Mutating a nanobody against the toxin RelG

The target, toxin RelG from Bacillota: MRYNVVFSKTALKQLKKMDNYTKLMLVNWIEKNLGNCEDPRIYGKALKGNLKNQWRYRVGDYRILCNIEDDKLIILVINVGHRREIYK

The starting nanobody, numbered sequentially along its chain: QVQLQESGGGLVQAGGSLRLSCAASGRTDRISTMGWFRQAPGKEREFVAAIRLGSGSTNYADSVKGRFTISRDNAKNTVYLQMNSLKPEDTAVYYCAASSSLFLEIVVDYWGQGTQVTVSS

Folding the sequences together gives this model.
Amino acid sequence: MRYNVVFSKTALKQLKKMDNYTKLMLVNWIEKNLGNCEDPRIYGKALKGNLKNQWRYRVGDYRILCNIEDDKLIILVINVGHRREIYK
Amino acid sequence: QVQLQESGGGLVQAGGSLRLSCAASGRTDRISTMGWFRQAPGKEREFVAAIRLGSGSTNYADSVKGRFTISRDNAKNTVYLQMNSLKPEDTAVYYCAASSSLFLEIVVDYWGQGTQVTVSS
């Protein structure tokens, strides 16, 4: 069983604002580690304690916030941004 | 090193259907995703649909879900966009796009020349 990554409108706008190098670095990380993955929770951590559906990944100083929809095998990227900006 | 050639555009009345084709040639071995963007007069080019050539999984813009269907030829060199229930708002130049990335909506490596679709009321 393999998951597919889908981007929210918010995440797409956030990526569009980034310089090309940062955007490609994050997209390549997502593709390598989450694209067609069998276990989206191997990397990263739950955003809050016991909540298995809200997941956060770390790529250098950047964070990728996702909702994992196991029923649909979808990793929905909700936000992407610098660690100082994304949690607020 | 990849050429994309669209065909199938034209004039159609609202409620009608059209099928676009895009043939890829050249060094296609590294293309992971193909699909379609469109650009209406005075507007920015927008994503329409993508298909991942390996898995066959698809992605659609909200404005076309349920009306448009993207498909691929098993030979991996041609994709199709079946456009049903066309509206005047669908009038645009439709561009085939291809990428080595799984995420065509973010990264496009190659563009076609475009084919005009006009939907009259």

All structures and effects described here are computed predictions that no experiment has verified.

True or false: relative to the starting sequence, E105→W is predicted to favor binding to the target. False; it is predicted to disfavor binding strongly. E105 lies in the nanobody's CDR3 loop and only grazes target F7 and L12. With tryptophan there, the model cannot place the nanobody reliably. Such faint contacts do not explain so large a loss, though a bulky ring may crowd the interface or reshape the loop. The starting sequence remains the parent sequence, the best design so far and the one each new mutant is made from.

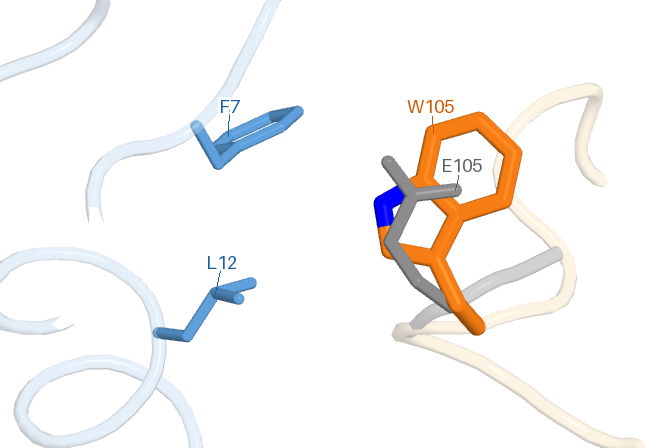
E105→W beside target F7 and L12, with the old side chain in gray, the new one in orange and the target's residues in blue. In every panel, a dashed line is a polar contact in that particular model; the description keeps to bonds found in a majority of the models.

Could F103→N weaken the predicted interaction with the target? Yes, it is expected to weaken it greatly. F103, also in CDR3, rests against target V5 and F7 on a strand and I30 and E31 on a helix. The asparagine mutant has no dependable binding pose. A small polar amide is probably a poor substitute for a phenyl ring on this mostly hydrophobic patch, and F103 stays.

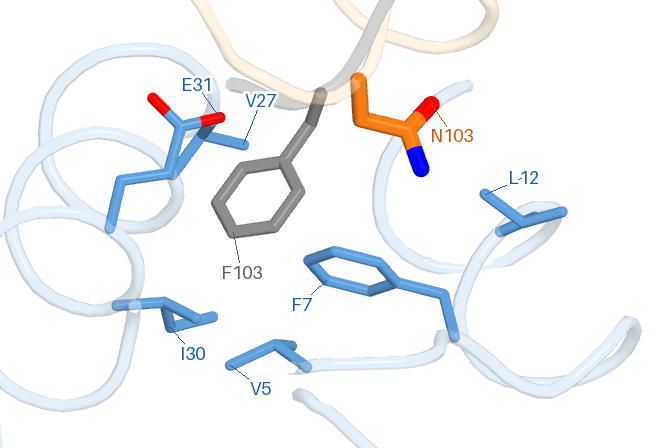
F103→N with target V5, F7, L12, V27, I30 and E31.

Tag the predicted binding of the T33→S mutant as better, worse or a tie. Better. This CDR1 position makes no lasting contact with the target as either threonine or serine. The gains appear elsewhere: nanobody R52 in CDR2 forms a hydrogen bond to the backbone of target V5, and framework residue D62 forms a salt bridge with target K9. Removing a methyl group may let the neighboring parts of the nanobody settle differently. T33→S joins the parent sequence.

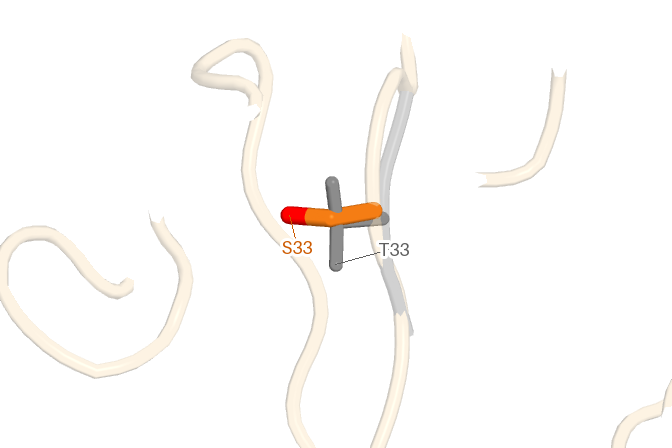
T33→S, with no target residue near enough to be drawn.

Would the S57→T mutant be expected to bind less well than the parent sequence? No, comparable binding is predicted. Serine at this CDR2 position just brushes target N4, and so does threonine. The hydroxyl is preserved and the added methyl group seems to find little to touch. The parent sequence keeps S57.

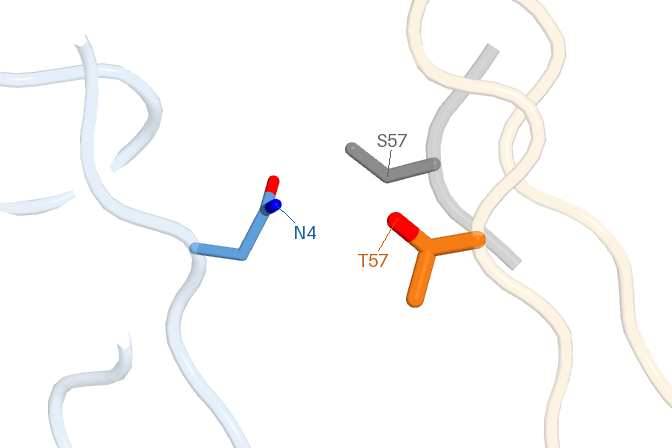
S57→T next to target N4.

Is I106→W predicted to strengthen or weaken binding? It is predicted to weaken it by a wide margin. I106 in CDR3 nestles among target F7, L12, K23 and V27, whereas the tryptophan mutant finds no convincing position on the target. Both side chains are hydrophobic, so the likely problem is fitting a broad, rigid double ring into this space. The mutation is discarded.

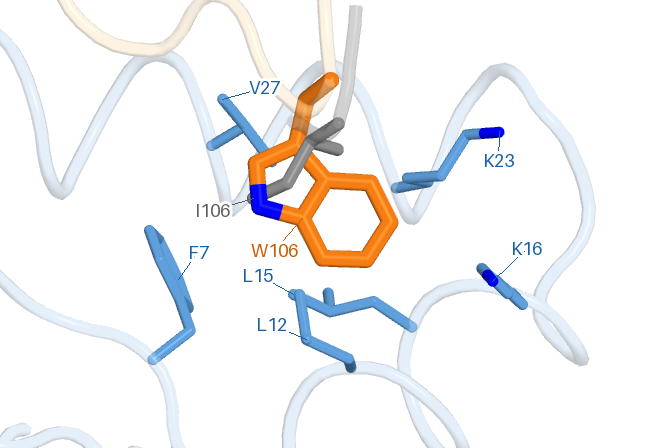
I106→W among target F7, L12, L15, K16, K23 and V27.

Is the mutant combining L102→E and F103→Q predicted to be worse at binding than the parent sequence? Yes, much worse. L102 in CDR3 leans on target E31 and hydrogen bonds to it through its own backbone, while F103 now covers target V5, F7, V27, I30 and E31. With both replaced, the modelled complex becomes unreliable. A glutamate could repel E31, and glutamine puts a polar group on a greasy surface, but the two effects cannot be separated here. Neither mutation is kept.

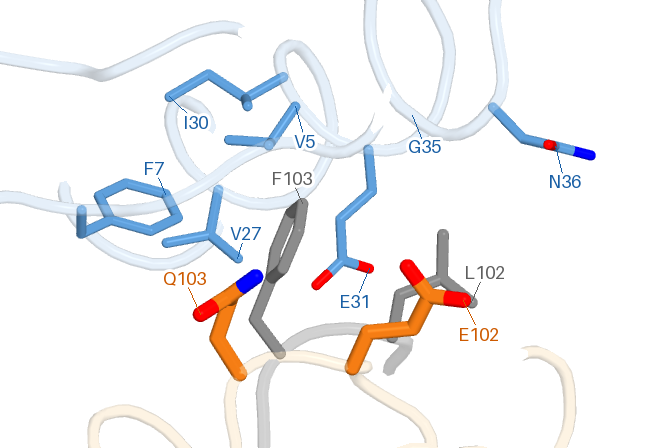
L102→E and F103→Q with target V5, F7, V27, I30, E31, G35 and N36.

True or false: relative to the parent sequence, I106→F is expected to favor binding. False; it is expected to disfavor binding. Phenylalanine retains isoleucine's contacts with target F7, L12 and V27, reaches L15 and loses K23. Nanobody L102 also comes to rest on target G35. The contacts alone do not account for the decline, but a flat ring may fit this pocket less comfortably than a branched aliphatic chain. I106 stays.

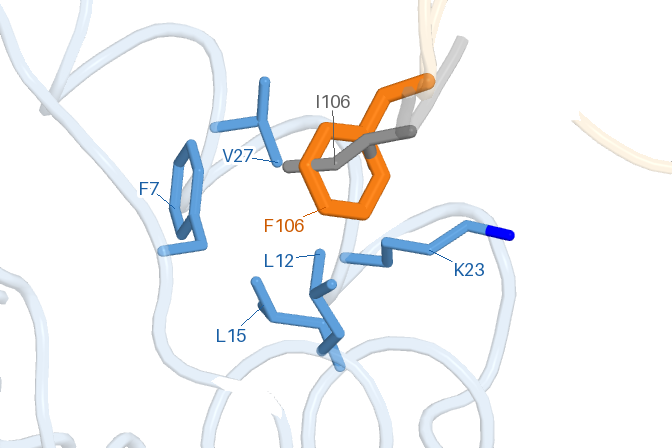
I106→F among target F7, L12, L15, K23 and V27.

Could F103→A weaken the modelled interaction? Yes, a large loss is predicted. The ring that spans target V5, F7, V27, I30 and E31 is cut back to a methyl group, and no trustworthy pose remains. Since alanine adds neither polarity nor charge, the result suggests that the ring's own bulk matters. The parent sequence is unchanged.

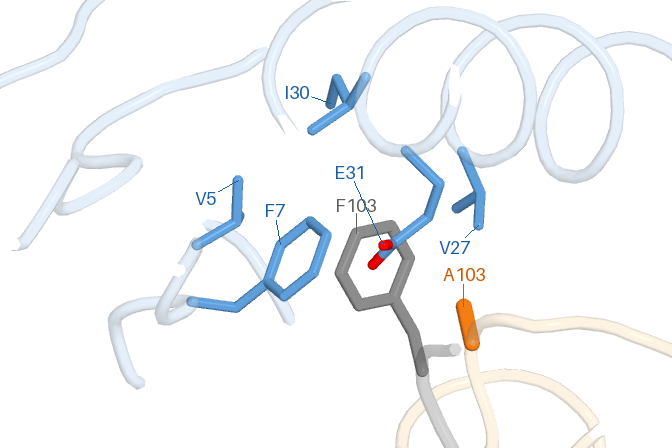
F103→A with target V5, F7, V27, I30 and E31.

Better, worse or a tie: which describes the predicted binding of the mutant with S57→D and S101→A? Worse. Aspartate at 57 sits more closely against target N4 than serine does. In CDR3, however, S101 hydrogen bonds to target E31, and alanine, lacking the hydroxyl, hardly touches it. The cost could come from that lost bond, from the new charge at 57 or from both. The pair is dropped.

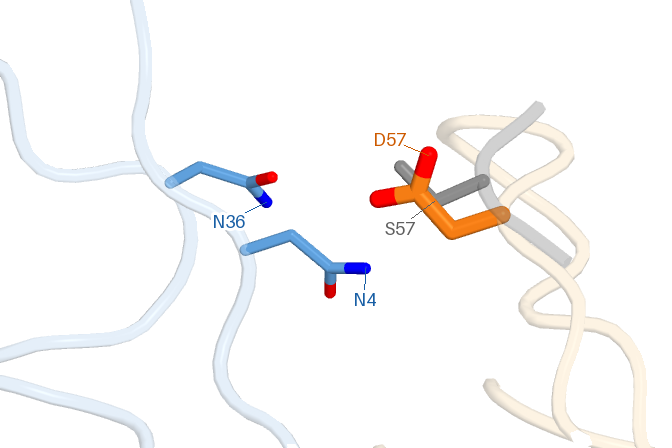
S57→D near target N4 and N36.

Would the I106→L mutant be predicted to show weaker binding than the parent sequence? No; better binding is expected. Isoleucine lies against target F7, L12, K23 and V27. Leucine keeps F7 and L12, trades the other packing for L15 and K16, and hydrogen bonds to K23 through its backbone. The two residues are isomers, but leucine branches one carbon farther from the main chain, which may let it reach along the target helix carrying L12, L15 and K16. I106→L joins T33→S in the parent sequence.

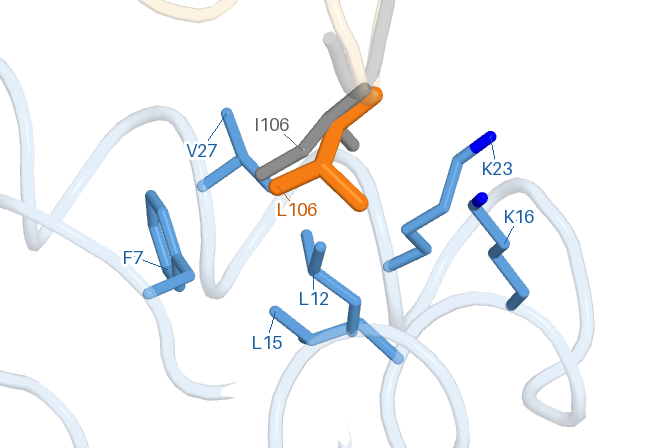
I106→L among target F7, L12, L15, K16, K23 and V27.

Is F103→R expected to strengthen or weaken binding? It is expected to weaken it severely. Phenylalanine's contacts with target V5, F7, V27, I30 and E31 give way to a complex with no well-defined arrangement. Arginine is large and could in principle pair with E31, but the rest of the patch is nonpolar and probably makes a poor home for its charge. F103 is retained.

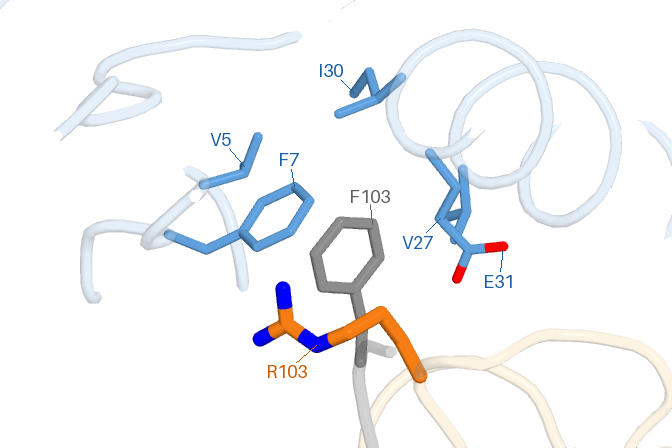
F103→R with target V5, F7, V27, I30 and E31.

Is the F103→V mutant predicted to bind worse than the parent sequence? Yes, far worse. Valine holds on to target F7 but loses V5, V27, I30 and E31. A new salt bridge between nanobody E105 and target K16 does not make up the difference. Hydrophobicity alone seems insufficient at 103, where the side chain apparently has to stretch from strand to helix. The mutant is set aside.

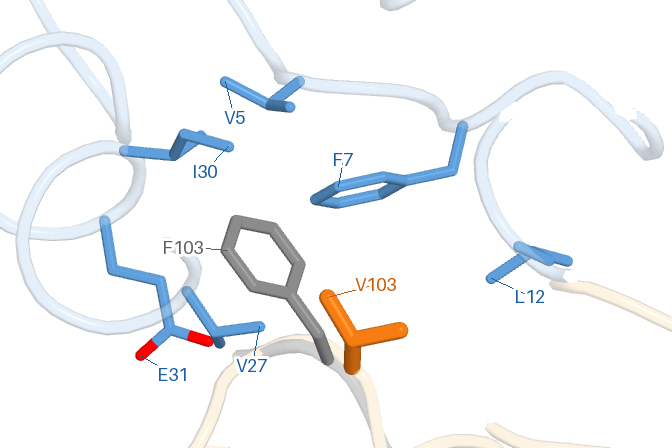
F103→V with target V5, F7, L12, V27, I30 and E31.

True or false: L106→K is predicted to favor binding over the parent sequence. False; it is predicted to disfavor it heavily. Leucine packs against target F7, L12, L15 and K16, with its backbone bonded to K23, while the lysine mutant cannot be placed with confidence. Lysine would bring a positive charge into a hydrophobic pocket bordered by the target's own K16 and K23, a plausible double penalty. L106 stays.

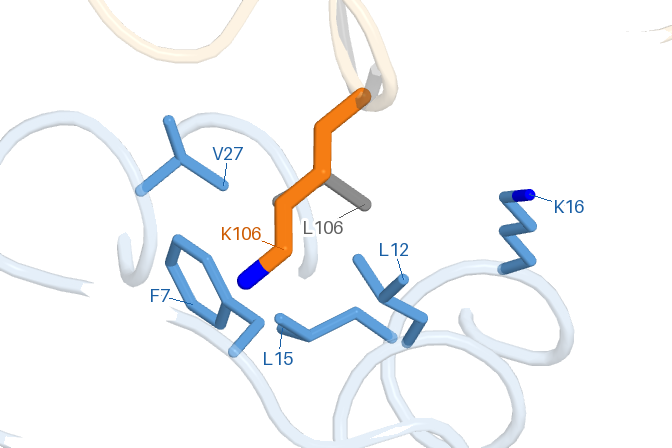
L106→K laid onto the earlier design's pose, with target F7, L12, L15, K16 and V27.

Could L102→H together with L106→W weaken the predicted interaction? Yes, they are expected to weaken it a great deal. In the parent sequence, L102 holds target E31 and L106 fills the pocket around target F7, L12 and L15; the double mutant has no credible pose. Tryptophan at 106 was already very unfavorable by itself in an earlier parent sequence, so it may be explanation enough, and the effect of histidine is unknown. Both mutations are discarded.

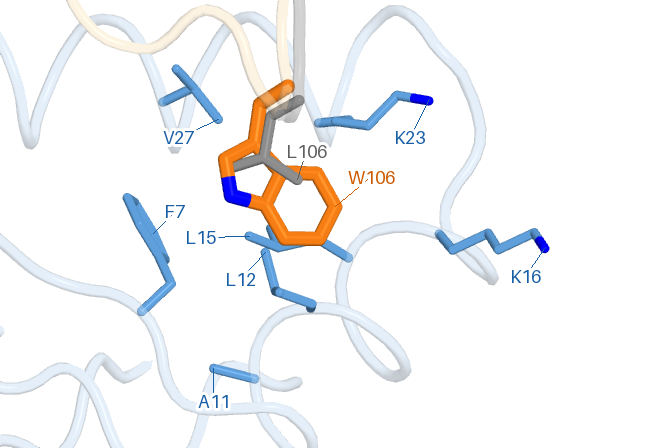
L106→W among target F7, A11, L12, L15, K16, K23 and V27.

Tag the predicted binding of the mutant with S57→F and S101→G as better, worse or a tie. Better, and by a large margin. In the current parent sequence S57 hydrogen bonds to target N4; phenylalanine instead lies across N4 and V6 on the target's strand. Glycine at 101 gives up the hydrogen bond to target E31 and scarcely touches it, and nanobody F103 loses contact with target V27. Covering nonpolar surface with a ring may outweigh the lost bonds, and glycine may let CDR3 relax, but neither mutation is tested alone. Both enter the parent sequence.

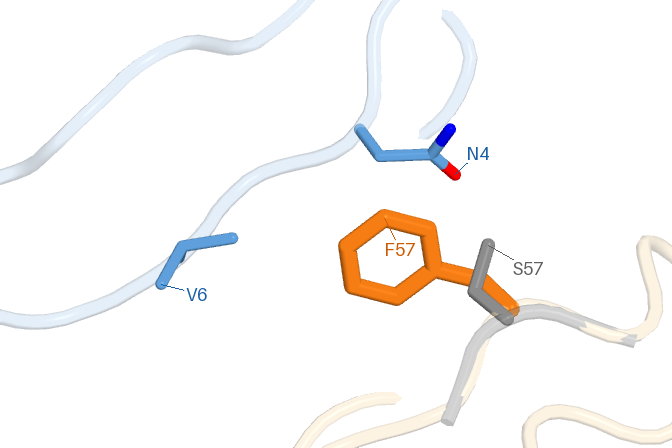
S57→F beside target N4 and V6.

Would the mutant with F57→S and L106→I be expected to bind less well than the parent sequence? Yes, much weaker binding is predicted. Serine regains the hydrogen bond to target N4 but leaves V6 uncovered. Leucine at 106, which now also touches target V27, has a contact with K16 and a backbone bond to K23 that isoleucine loses, although isoleucine does pack against K23. The result agrees with the earlier preference for leucine and suggests that G101 cannot sustain the gains by itself, without showing how much each reversal costs. F57 and L106 are kept.

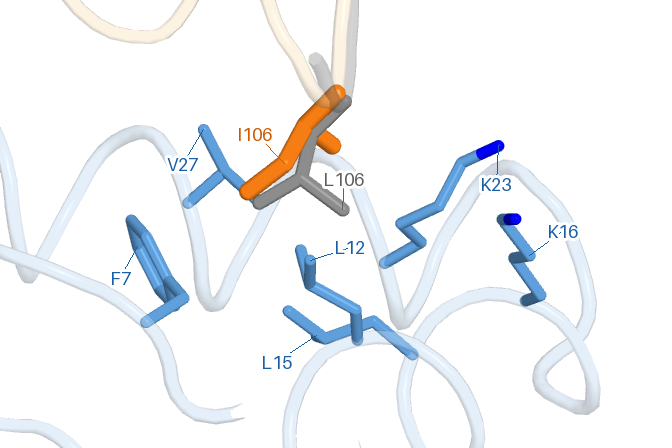
L106→I among target F7, L12, L15, K16, K23 and V27.

Are F57→T and S100→N together predicted to strengthen or weaken binding? They are predicted to weaken it. Threonine loses the ring's contact with target V6 and only skims N4. At 100 in CDR3, serine and asparagine alike make slight contact with target E31, and nanobody F103 regains target V27. Losing the ring is the more visible change and a likely cause, though asparagine could also affect the loop. The parent sequence stands.

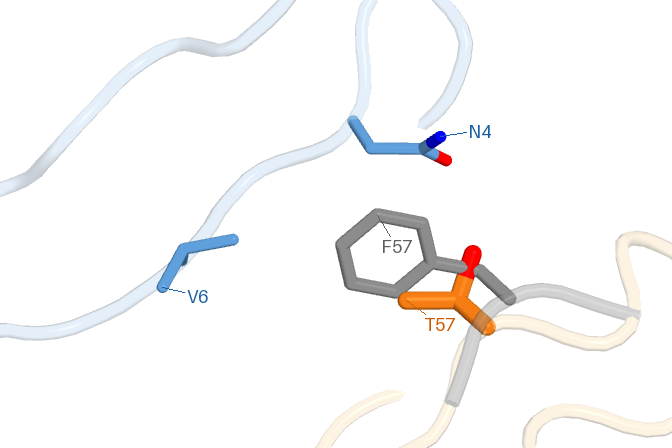
F57→T beside target N4 and V6.

Is the L102→N mutant expected to be worse at binding than the parent sequence? Yes, substantially worse. Leucine lies against target E31 and G35 and bonds to E31 through its backbone. Asparagine could offer the same backbone bond, yet the mutant yields no reliable pose. This suggests that leucine's nonpolar side chain matters, whether by covering the target or by holding CDR3 in shape. L102 stays.

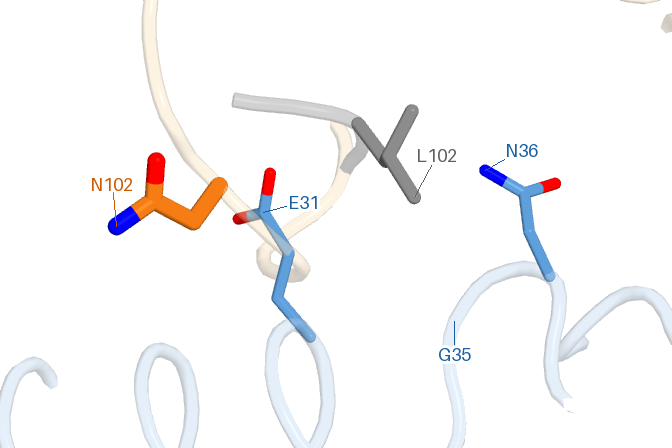
L102→N laid onto the earlier design's pose, with target E31, G35 and N36.

The best design overall carries T33→S, S57→F, S101→G and I106→L. Its interface is modelled with confidence, and it is predicted to bind far better than the starting nanobody.

Its sequence: QVQLQESGGGLVQAGGSLRLSCAASGRTDRISSMGWFRQAPGKEREFVAAIRLGSGFTNYADSVKGRFTISRDNAKNTVYLQMNSLKPEDTAVYYCAASSGLFLELVVDYWGQGTQVTVSS

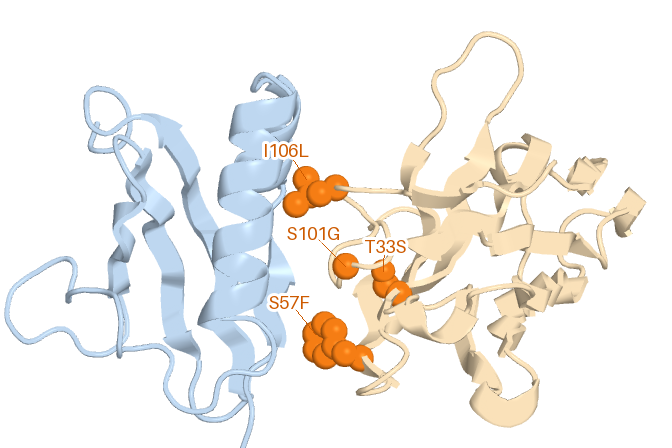
The whole final complex, with the target in pale blue, the nanobody in pale orange and the side chains that differ from the start as orange spheres.

Against RelG, the predictions favor a hydrophobic CDR3 with closely matched shapes. Position 103 calls for phenylalanine over target V5, F7, I30 and E31; the smaller, polar and charged replacements tried all fare badly. Position 106 does best with leucine among target F7, L12, L15, K16 and V27, its backbone bonded to K23. Isoleucine is less favorable there, phenylalanine less still, and tryptophan and lysine are to be avoided. Position 102 prefers leucine to asparagine against target E31 and G35, while nanobody V107, never varied, covers target L24.

Around this core, the predictions favor phenylalanine at 57 over target N4 and V6, in combination with glycine at 101, whose hydrogen bond to target E31 as a serine appears dispensable. They also favor serine at 33, which makes no steady contact itself but is accompanied by the bonds from nanobody R52 to the backbone of target V5 and from nanobody D62 to target K9. They advise against tryptophan at 105, and above all against putting polar or charged side chains in place of the hydrophobic ones at 102, 103 and 106.